# Reshaping a nanobody against a probable molybdenum cofactor guanylyltransferase

A phenylalanine, set beside a proline in a helical stretch, was the landmark of this site, offering an aromatic ring for a binder to gather around. The target was a probable molybdenum cofactor guanylyltransferase from Acidobacteriaceae, and the binder was a 116-residue nanobody. All structures were computer models, and all binding effects were predicted from them rather than measured.

Target sequence: MSALLSAEGFVLAGGQSSRMGRDKALLELAGKPLIFRALNTLRSAGLLAKIAGAKADLSPFSSVVPDEITDAGPLGGICSALEVAEADLIAFLPVDLPLIPASLIRILIEDAGLTGVAVTVPSLNGFAQTFPAVVRREASRVLRAELEAGRLGVFAAFRSLGVRVVPVEFVPLSDEHGWPAYRWFWNVNTPEDLARVESALSAG

Starting nanobody: QVQLQESGGGLVQAGGSLRLSCVASGRSISDMVTVWFRQAPGKERKFVAAIRDSKTSYAESVKGRFTISRDNAKNTVHLQMNSLKPEDTAVYYCHSYDFEIIKSYWGKGTQVTVSS

The predicted pose of the binder on its target:
């Protein structure tokens, strides 16, 4: 069919204040830093995984692509990553989505390769999720233009390119824990979020 | 075929020191990130320290007491553990991820026991 497309991954670890992004990425969930968990998810999906949007203190965990535009949100990190990426397809996983299964990442990459659409994201219960996202490297110029125009909304920028949505309910996948899919999309932004995810990891 | 071999564990009194080594064979550690984890019985493996090139990160519980370092010539990562406490008692595992072949490895672990 089409030529085999290469893929690589980036954990989005920055966005607003670089201090805030780095601090969150080192919070421990079940004994492991969020950055380690996010990188491990991408690596378990078979990807070389790098870090976008953080400054120097995450460099022990993988290569870091710094965010040159302060306060640009995740779109800044996405643009920086796409501009240095060498693969055809780039998977993005924010550090604050620790429960995304590697199998979902693999399915999104496969779908993106088959359809050729610039951006591929999942949906849950009919609601598209901005992340995890697979983005074709050539989308870099369009996304940079959105960023430079001050249009910082990531999903809006994705829509300007065309978005393929993959409903998680229609794919035969499960995570290693056997959880319902809504748990996959729990964000960790507050101590209460962390406690909720910790409780889920210790329960069945 | 990468193998990781930990050594340097043992019994030590609280306040003492130990130096763990993780020797890699098969591939160079210069292309890897190496992480020490520790596991108390019946517990999950917990992060201790990470090193890539000259950059390091530490768990809060060991910061200031433990130092991770790398010797590329000997293909070895070290964990210098000072001011040991009974709560440092665990099996210590080294874990390495190889960026060139996109593969990770675990060692078999080395026991550290800190008596009061």
């Amino acid at each position: 069919m089409s030529a085999l497309l290469s893929a690589e991954g980036f954990v989005l670890a920055g966005g607003q204040s670089s201090r805030m992004g780095r601090d969150k990425a080192l919070l421990e969930l079940a004994g492991k830093p969020l950055i380690f968990r996010a990188l491990n998810t991408l690596r378990s999906a078979g990807l070389l995984a790098k870090i976008a949007g953080a400054k120097a203190d995450l460099s022990p965990f993988s290569s870091v692509v710094p965010d040159e535009i302060t306060d640009a949100g995740p779109l800044g990190g996405i643009c920086s990553a796409l501009e240095v990426a060498e693969a055809d397809l780039i998977a993005f996983l924010p550090v604050d989505l620790p429960l995304i299964p590697a199998s979902l990442i693999r399915i999104l990459i496969e779908d993106a390769g088959l359809t050729g659409v610039a951006v591929t994201v999942p949906s849950l219960n009919g609601f598209a999720q901005t992340f995890p996202a697979v983005v074709r490297r050539e989308a870099s110029r369009v996304l940079r233009a959105e960023l430079e125009a001050g249009r910082l909304g990531v999903f809006a920028a994705f829509r300007s390119l065309g978005v393929r949505v993959v409903p998680v309910e229609f794919v035969p996948l499960s995570d290693e824990h056997g959880w319902p899919a809504y748990r996959w999309f729990w964000n960790v932004n507050t101590p209460e979020d962390l406690a909720r995810v910790e409780s889920a990891l210790s329960a069945g | 075929q990468v193998q990781l071999q930990e050594s340097g564990g043992g019994l030590v009194q609280a306040g003492g020191s130990l130096r763990l080594s993780c020797v890699a064979s098969g591939r160079s550690i210069s292309d890897m990130v190496t992480v020490w984890f520790r596991q108390a019985p019946g517990k999950e493996r917990k992060f201790v320290a990470a090193i890539r090139d000259s950059k390091t990160s530490y768990a809060e519980s060991v910061k200031g007491r433990f130092t991770i370092s790398r010797d590329n010539a000997k293909n070895t990562v070290h964990l210098q553990m000072n001011s040991l406490k009974p709560e440092d008692t665990a099996v210590y595992y080294c874990h390495s991820y190889d960026f060139e072949i996109i593969k990770s490895y675990w060692g078999k672990g080395t026991q550290v026991t800190v008596s009061s």

Numbering ran sequentially along each chain, without an antibody scheme. Initially, the binder's framework residues Phe37 and Phe47 met target Phe36 and Phe61, respectively. Among its binding loops, CDR2 covered target Ser59 to Ser62, while CDR3 reached target Phe36, Arg43 and Leu48. Each mutant was compared with the reference, the best design up to that point.

## 1. Phe99Trp

The Phe99Trp mutant's predicted engagement with the target remained about steady. In CDR3, phenylalanine had rested against target Leu48 and Ser62, whereas tryptophan only grazed Leu48. The larger ring found no extra packing and was not kept.

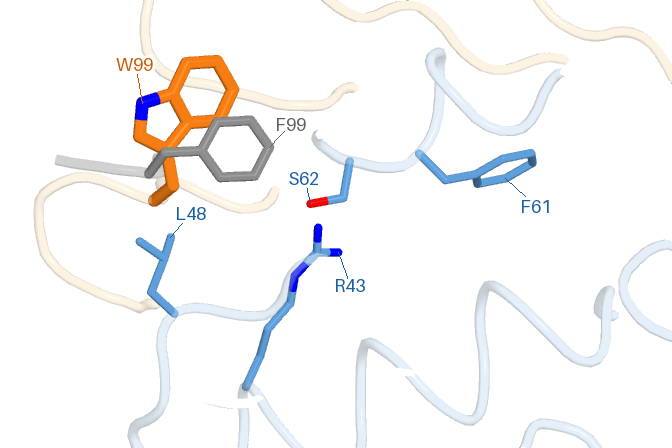
Phe99Trp, with the old side chain gray, the new one orange, and target Arg43, Leu48, Phe61 and Ser62 blue. Here and below, any dashes link polar atoms that lie close in one sampled model; the text counts only contacts that most of the models share.

## 2. Arg52Asn

Given Arg52Asn, the nanobody was predicted to bind better. This CDR2 position kept its hydrogen bond to the target's Ser59 backbone and its packing on Pro60, but let go of Ser62. Elsewhere, binder Val35 gained contact with target Phe36. A shorter side chain may have made the same bond while sacrificing less freedom of movement. This mutant became the reference.

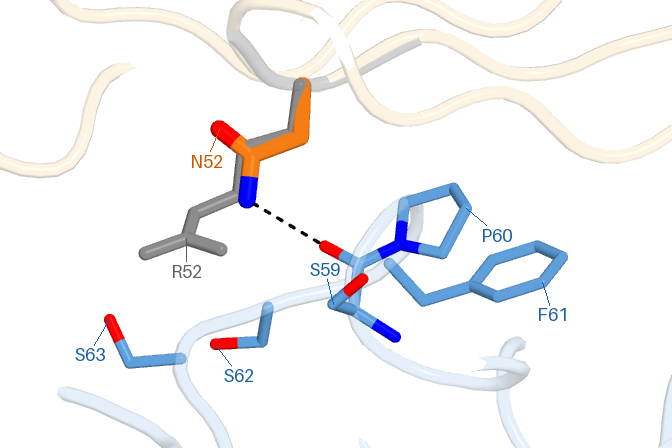
Arg52Asn beside target Ser59 through Ser63.

## 3. Met32Phe/Glu100Thr

For Met32Phe/Glu100Thr, the computed strength of binding persisted with little change. Neither position 32 in CDR1 nor position 100 in CDR3 touched the target consistently, before or after, which probably explained the indifference. The reference stood.

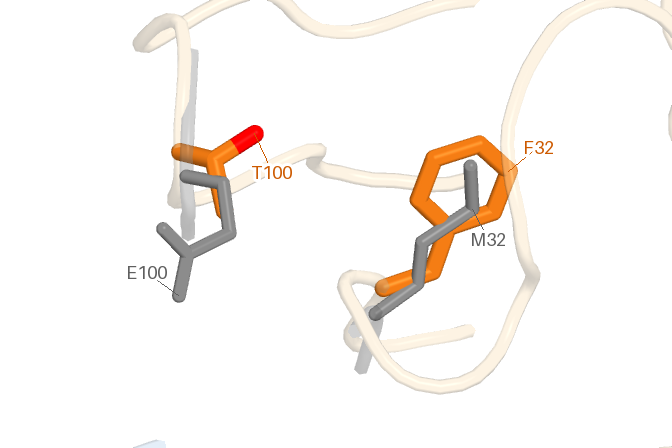
Met32Phe/Glu100Thr, with no target residue near enough to draw.

## 4. Thr56Ile

The Thr56Ile mutant's modelled engagement faded. Both side chains merely brushed target Pro60 from CDR2, so the contacts did not explain the loss. Threonine stayed.

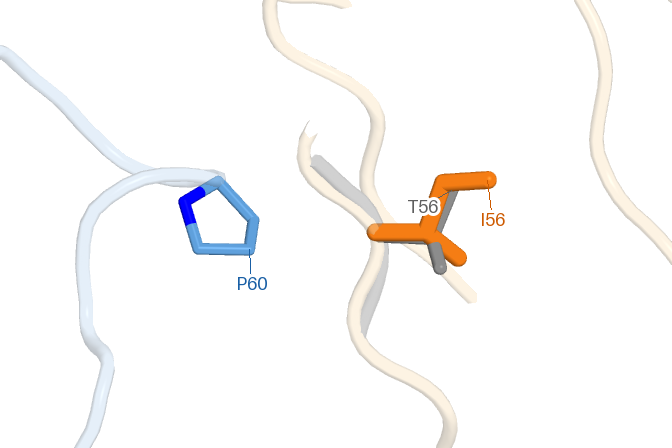
Thr56Ile near target Pro60.

## 5. Tyr97Leu/Ile102Asn

With Tyr97Leu/Ile102Asn, the nanobody was expected to bind far worse. In CDR3, Leu97 still lay against target Arg43, while position 102 moved from target Gly46 and Leu47 to that same arginine. Binder Lys55 gained a salt bridge to target Asp57, but binder Val35 lost target Phe36. The pair was discarded, though this comparison could not apportion the blame.

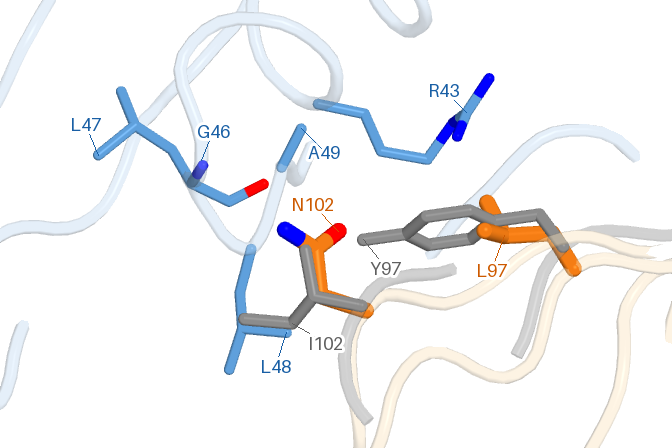
Tyr97Leu/Ile102Asn with target Arg43 and Gly46 through Ala49.

## 6. Lys55Gln/Phe99Tyr

For Lys55Gln/Phe99Tyr, predicted binding strength shrank sharply. Binder Lys55 had leaned on target Ser59 and Pro60, and binder Phe99 had skimmed target Arg43, Leu48 and Ser62. The mutant could not be placed reliably on the target, leaving it unclear whether the lost charge or the added hydroxyl mattered. Neither substitution was kept.

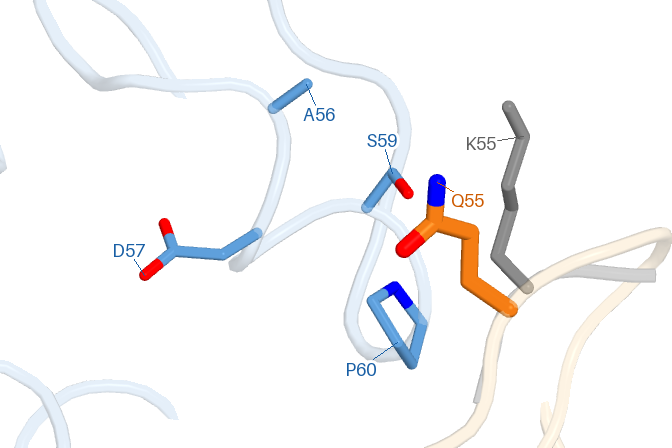
Lys55Gln near target Ala56, Asp57, Ser59 and Pro60.

## 7. Asn52Gly

The Asn52Gly mutant's computed engagement fell steeply, and no trustworthy bound arrangement emerged. Asparagine had hydrogen-bonded to the target's Ser59 backbone and touched Pro60, as arginine had before it. Glycine had no side chain for either job and may also have loosened CDR2. Asparagine was retained.

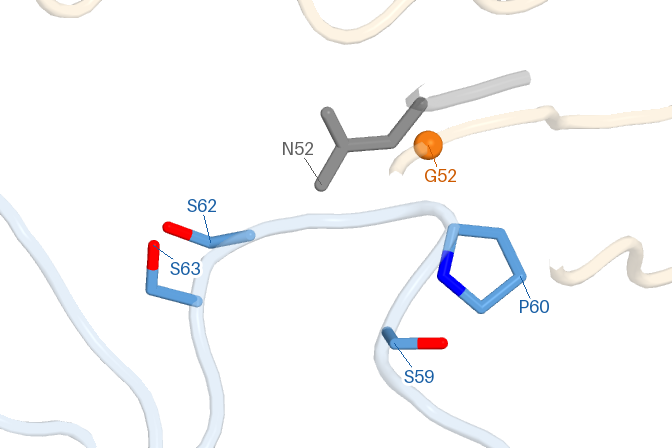
Asn52Gly with target Ser59, Pro60, Ser62 and Ser63.

## 8. Tyr97Arg

Given Tyr97Arg, the nanobody was predicted to bind far worse. Tyrosine had lain against target Arg43, a favorable pairing of aromatic ring and cation. An arginine there plausibly brought like charges together, although the mutant's placement was too uncertain to show this. Tyrosine stayed.

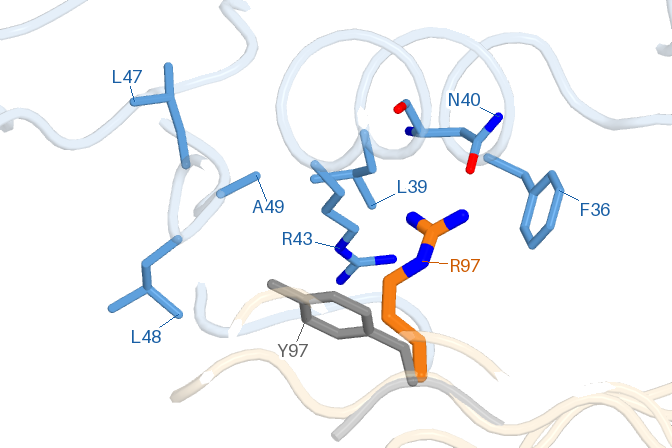
Tyr97Arg, overlaid on the reference's pose, with target residues including Phe36, Leu39 and Arg43.

## 9. Ser57Leu

For Ser57Leu, the modelled strength of binding declined. Leucine preserved this CDR2 position's contacts with target Pro60 and Phe61 and even added Leu26. Its bulk may have fitted awkwardly where serine sat easily, a reminder that extra contact need not help. The reference was unchanged.

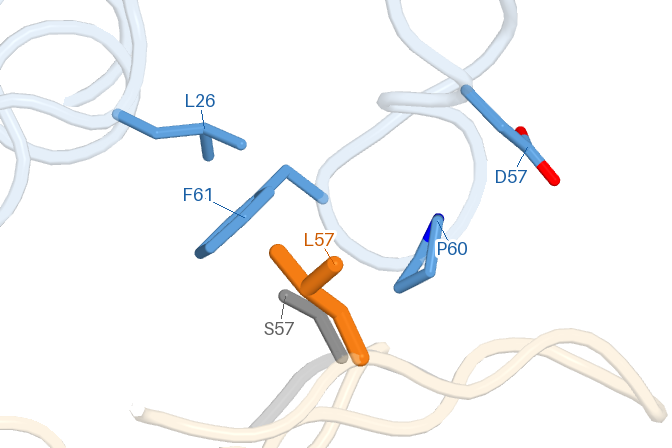
Ser57Leu among target Leu26, Asp57, Pro60 and Phe61.

## 10. Glu100Thr/Ile102Asn

The Glu100Thr/Ile102Asn mutant's predicted engagement intensified greatly. Binder Ile102 had rested on target Gly46 and Leu47, whereas asparagine hydrogen-bonded to the Gly46 backbone and packed against Leu48. Position 100 still made no lasting contact.

An amide suited the accessible backbone of a glycine-containing loop, making the new bond an attractive explanation. That bond had been absent when Asn102 accompanied Leu97 in mutant 5. Neither substitution was tested alone, however, and removing the glutamate's charge may have contributed. Both entered the reference, joining Asn52.

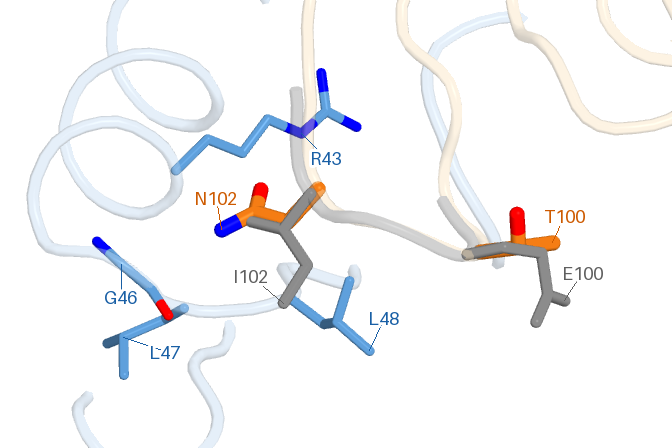
Glu100Thr/Ile102Asn with target Arg43, Gly46, Leu47 and Leu48.

## 11. Tyr97Leu/Phe99Ile/Ser104Asp

With Tyr97Leu/Phe99Ile/Ser104Asp, the nanobody was expected to bind worse. Binder Leu97 remained on target Arg43, and Ile99 made only glancing contacts. Binder Asp104 formed a salt bridge with Arg43 where serine had been unengaged, and binder Arg45 gained a backbone hydrogen bond to target Lys32.

Meanwhile, binder Asn102 switched its hydrogen bond from target Gly46 to Leu47 and its packing from Leu48 to Arg43, and binder Val35 left target Phe36. The new polar contacts apparently did not repay the rearrangement, and the mutant was dropped.

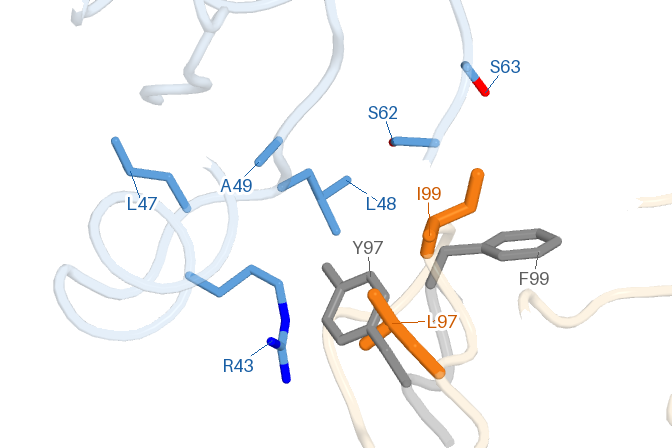
Tyr97Leu and Phe99Ile from the triple mutant, near target Arg43, Leu48, Ser62 and Ser63.

## 12. Tyr97Leu/Phe99Ile

For Tyr97Leu/Phe99Ile, computed binding strength shrank. Binder Leu97 again met target Arg43, while Ile99 brushed several residues without settling on any. Binder Asn102 lost its bond to target Gly46 and gained contact with Arg43. Binder Val35 and Glu44 parted from target Phe36 and Ala30, respectively. A new salt bridge from binder Glu60 to target Arg22 seemingly could not compensate, and the reference stood.

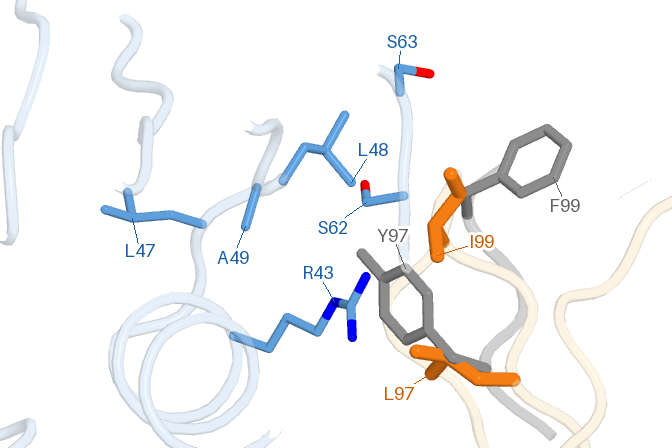
Tyr97Leu/Phe99Ile with target Arg43, Leu47 through Ala49, Ser62 and Ser63.

## 13. Tyr97Leu

The Tyr97Leu mutant's modelled engagement faded severely. Leucine still touched target Arg43, but binder Asn102 moved its hydrogen bond from the target's Gly46 backbone to that of Leu47.

This isolated Tyr97Leu as harmful in the predictions, and it was rejected. Every Leu97 mutant lacked the Gly46 bond, suggesting that tyrosine both paired with Arg43 and helped position CDR3. Why the two mutants also carrying Ile99 suffered less was unclear.

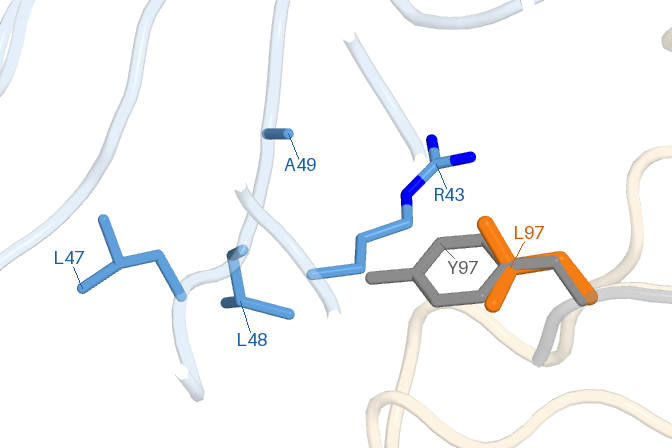
Tyr97Leu beside target Arg43, Leu47, Leu48 and Ala49.

## 14. Ser54Asp/Phe99Ile/Ile101Thr

Given Ser54Asp/Phe99Ile/Ile101Thr, the nanobody was predicted to bind worse. Positions 54 in CDR2 and 101 in CDR3 had no stable target contact in either form, and position 99 continued to graze target Leu48. The contacts offered no explanation, and none of the three was adopted.

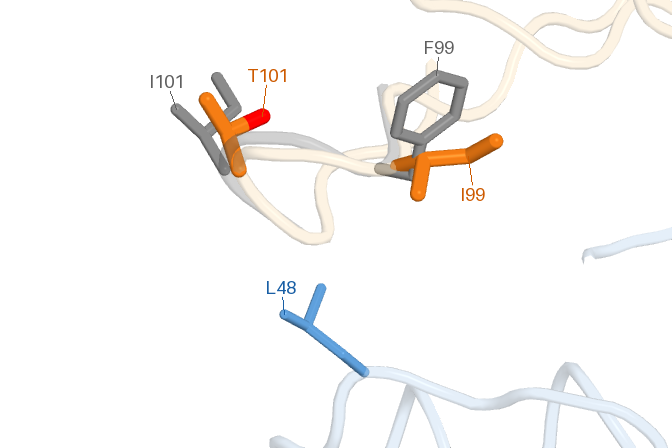
Phe99Ile and Ile101Thr near target Leu48.

## 15. Ala50Thr/Phe99Gln/Asn102Pro

For Ala50Thr/Phe99Gln/Asn102Pro, the predicted strength of binding grew. In CDR2, Thr50 kept alanine's contact with target Phe61 and added both packing on Pro60 and a hydrogen bond to its backbone. Binder Gln99 only skimmed target Leu48 and Ser63. Proline at 102 gave up asparagine's hydrogen bond and nestled against target Gly46 and Leu47.

Binder Val35 lost target Phe36, but binder Tyr97 now reached that ring and hydrogen-bonded to the target's Phe61 backbone. Threonine's hydroxyl and a proline-stiffened CDR3 may both have helped, though neither was isolated. The Gly46 bond was evidently dispensable in this setting. This mutant became the reference.

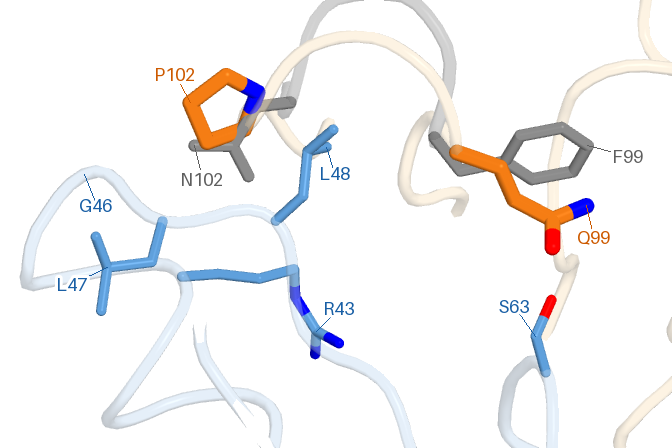
Phe99Gln and Asn102Pro with target Arg43, Gly46 through Leu48, and Ser63.

## 16. Ile51Val/Thr100Trp

The Ile51Val/Thr100Trp mutant's computed engagement weakened drastically. Binder Ile51 and Thr100 had only lightly touched target Pro60 and Leu48, respectively, and the mutant yielded no dependable model of the complex. Tryptophan may have crowded CDR3, or valine may have supported CDR2 less well. Both were rejected.

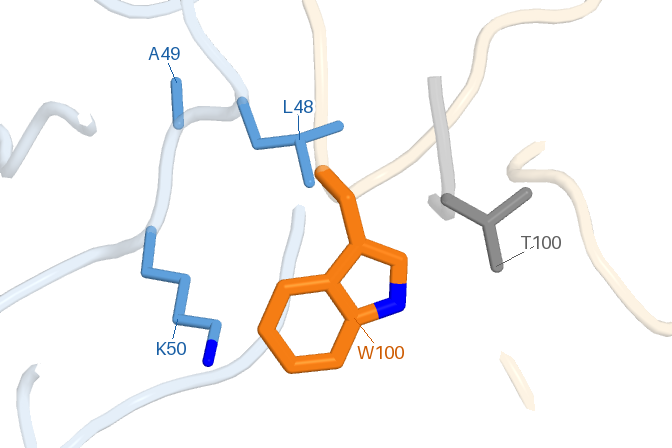
Thr100Trp, overlaid on the reference's pose, near target Leu48, Ala49 and Lys50.

## The resulting design

The best design was mutant 15, predicted to bind far better than the starting nanobody, with a confidently modelled interface. Relative to the start, it carried Ala50Thr/Arg52Asn/Phe99Gln/Glu100Thr/Ile102Pro.

Final nanobody: QVQLQESGGGLVQAGGSLRLSCVASGRSISDMVTVWFRQAPGKERKFVATINDSKTSYAESVKGRFTISRDNAKNTVHLQMNSLKPEDTAVYYCHSYDQTIPKSYWGKGTQVTVSS

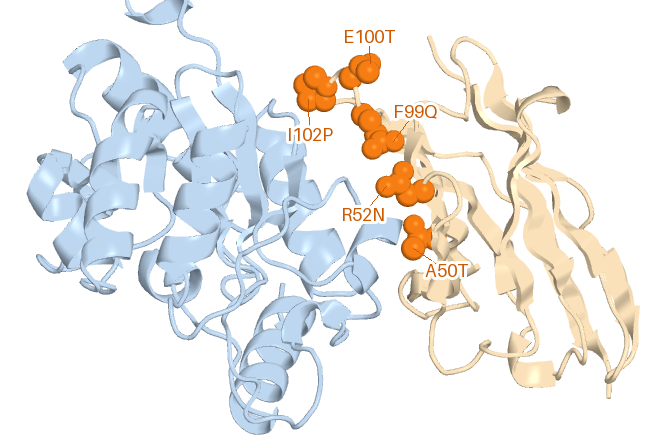
The final complex, with the target pale blue, the binder pale orange and the changed side chains as orange spheres.

## What this target wanted

The predictions favored a binder that surrounded target Pro60 and Phe61 with compact polar side chains. Binder Thr50 and Asn52 hydrogen-bonded to the target backbone there, with a small Ser57 and the longer Lys55 packed alongside. Binder Phe37, Phe47 and His95 supplied rings against target Phe36 and Phe61, and Phe47 shared a backbone hydrogen bond with target Gly31, although these positions were never varied.

In CDR3, the predictions favored tyrosine at 97, where it could span target Phe36, Arg43 and Phe61. Position 102 did well with asparagine or proline against the target's Gly46 loop, each in combination with other substitutions. Position 99 did not appear to need an aromatic ring.

The models disfavored leucine or arginine at 97, glycine at 52, isoleucine at 56 and leucine at 57, along with the combinations Lys55Gln/Phe99Tyr, Ser54Asp/Phe99Ile/Ile101Thr and Ile51Val/Thr100Trp. Added bulk and new salt bridges were poor guides, whereas every predicted gain involved a short polar side chain bonding to the target's backbone.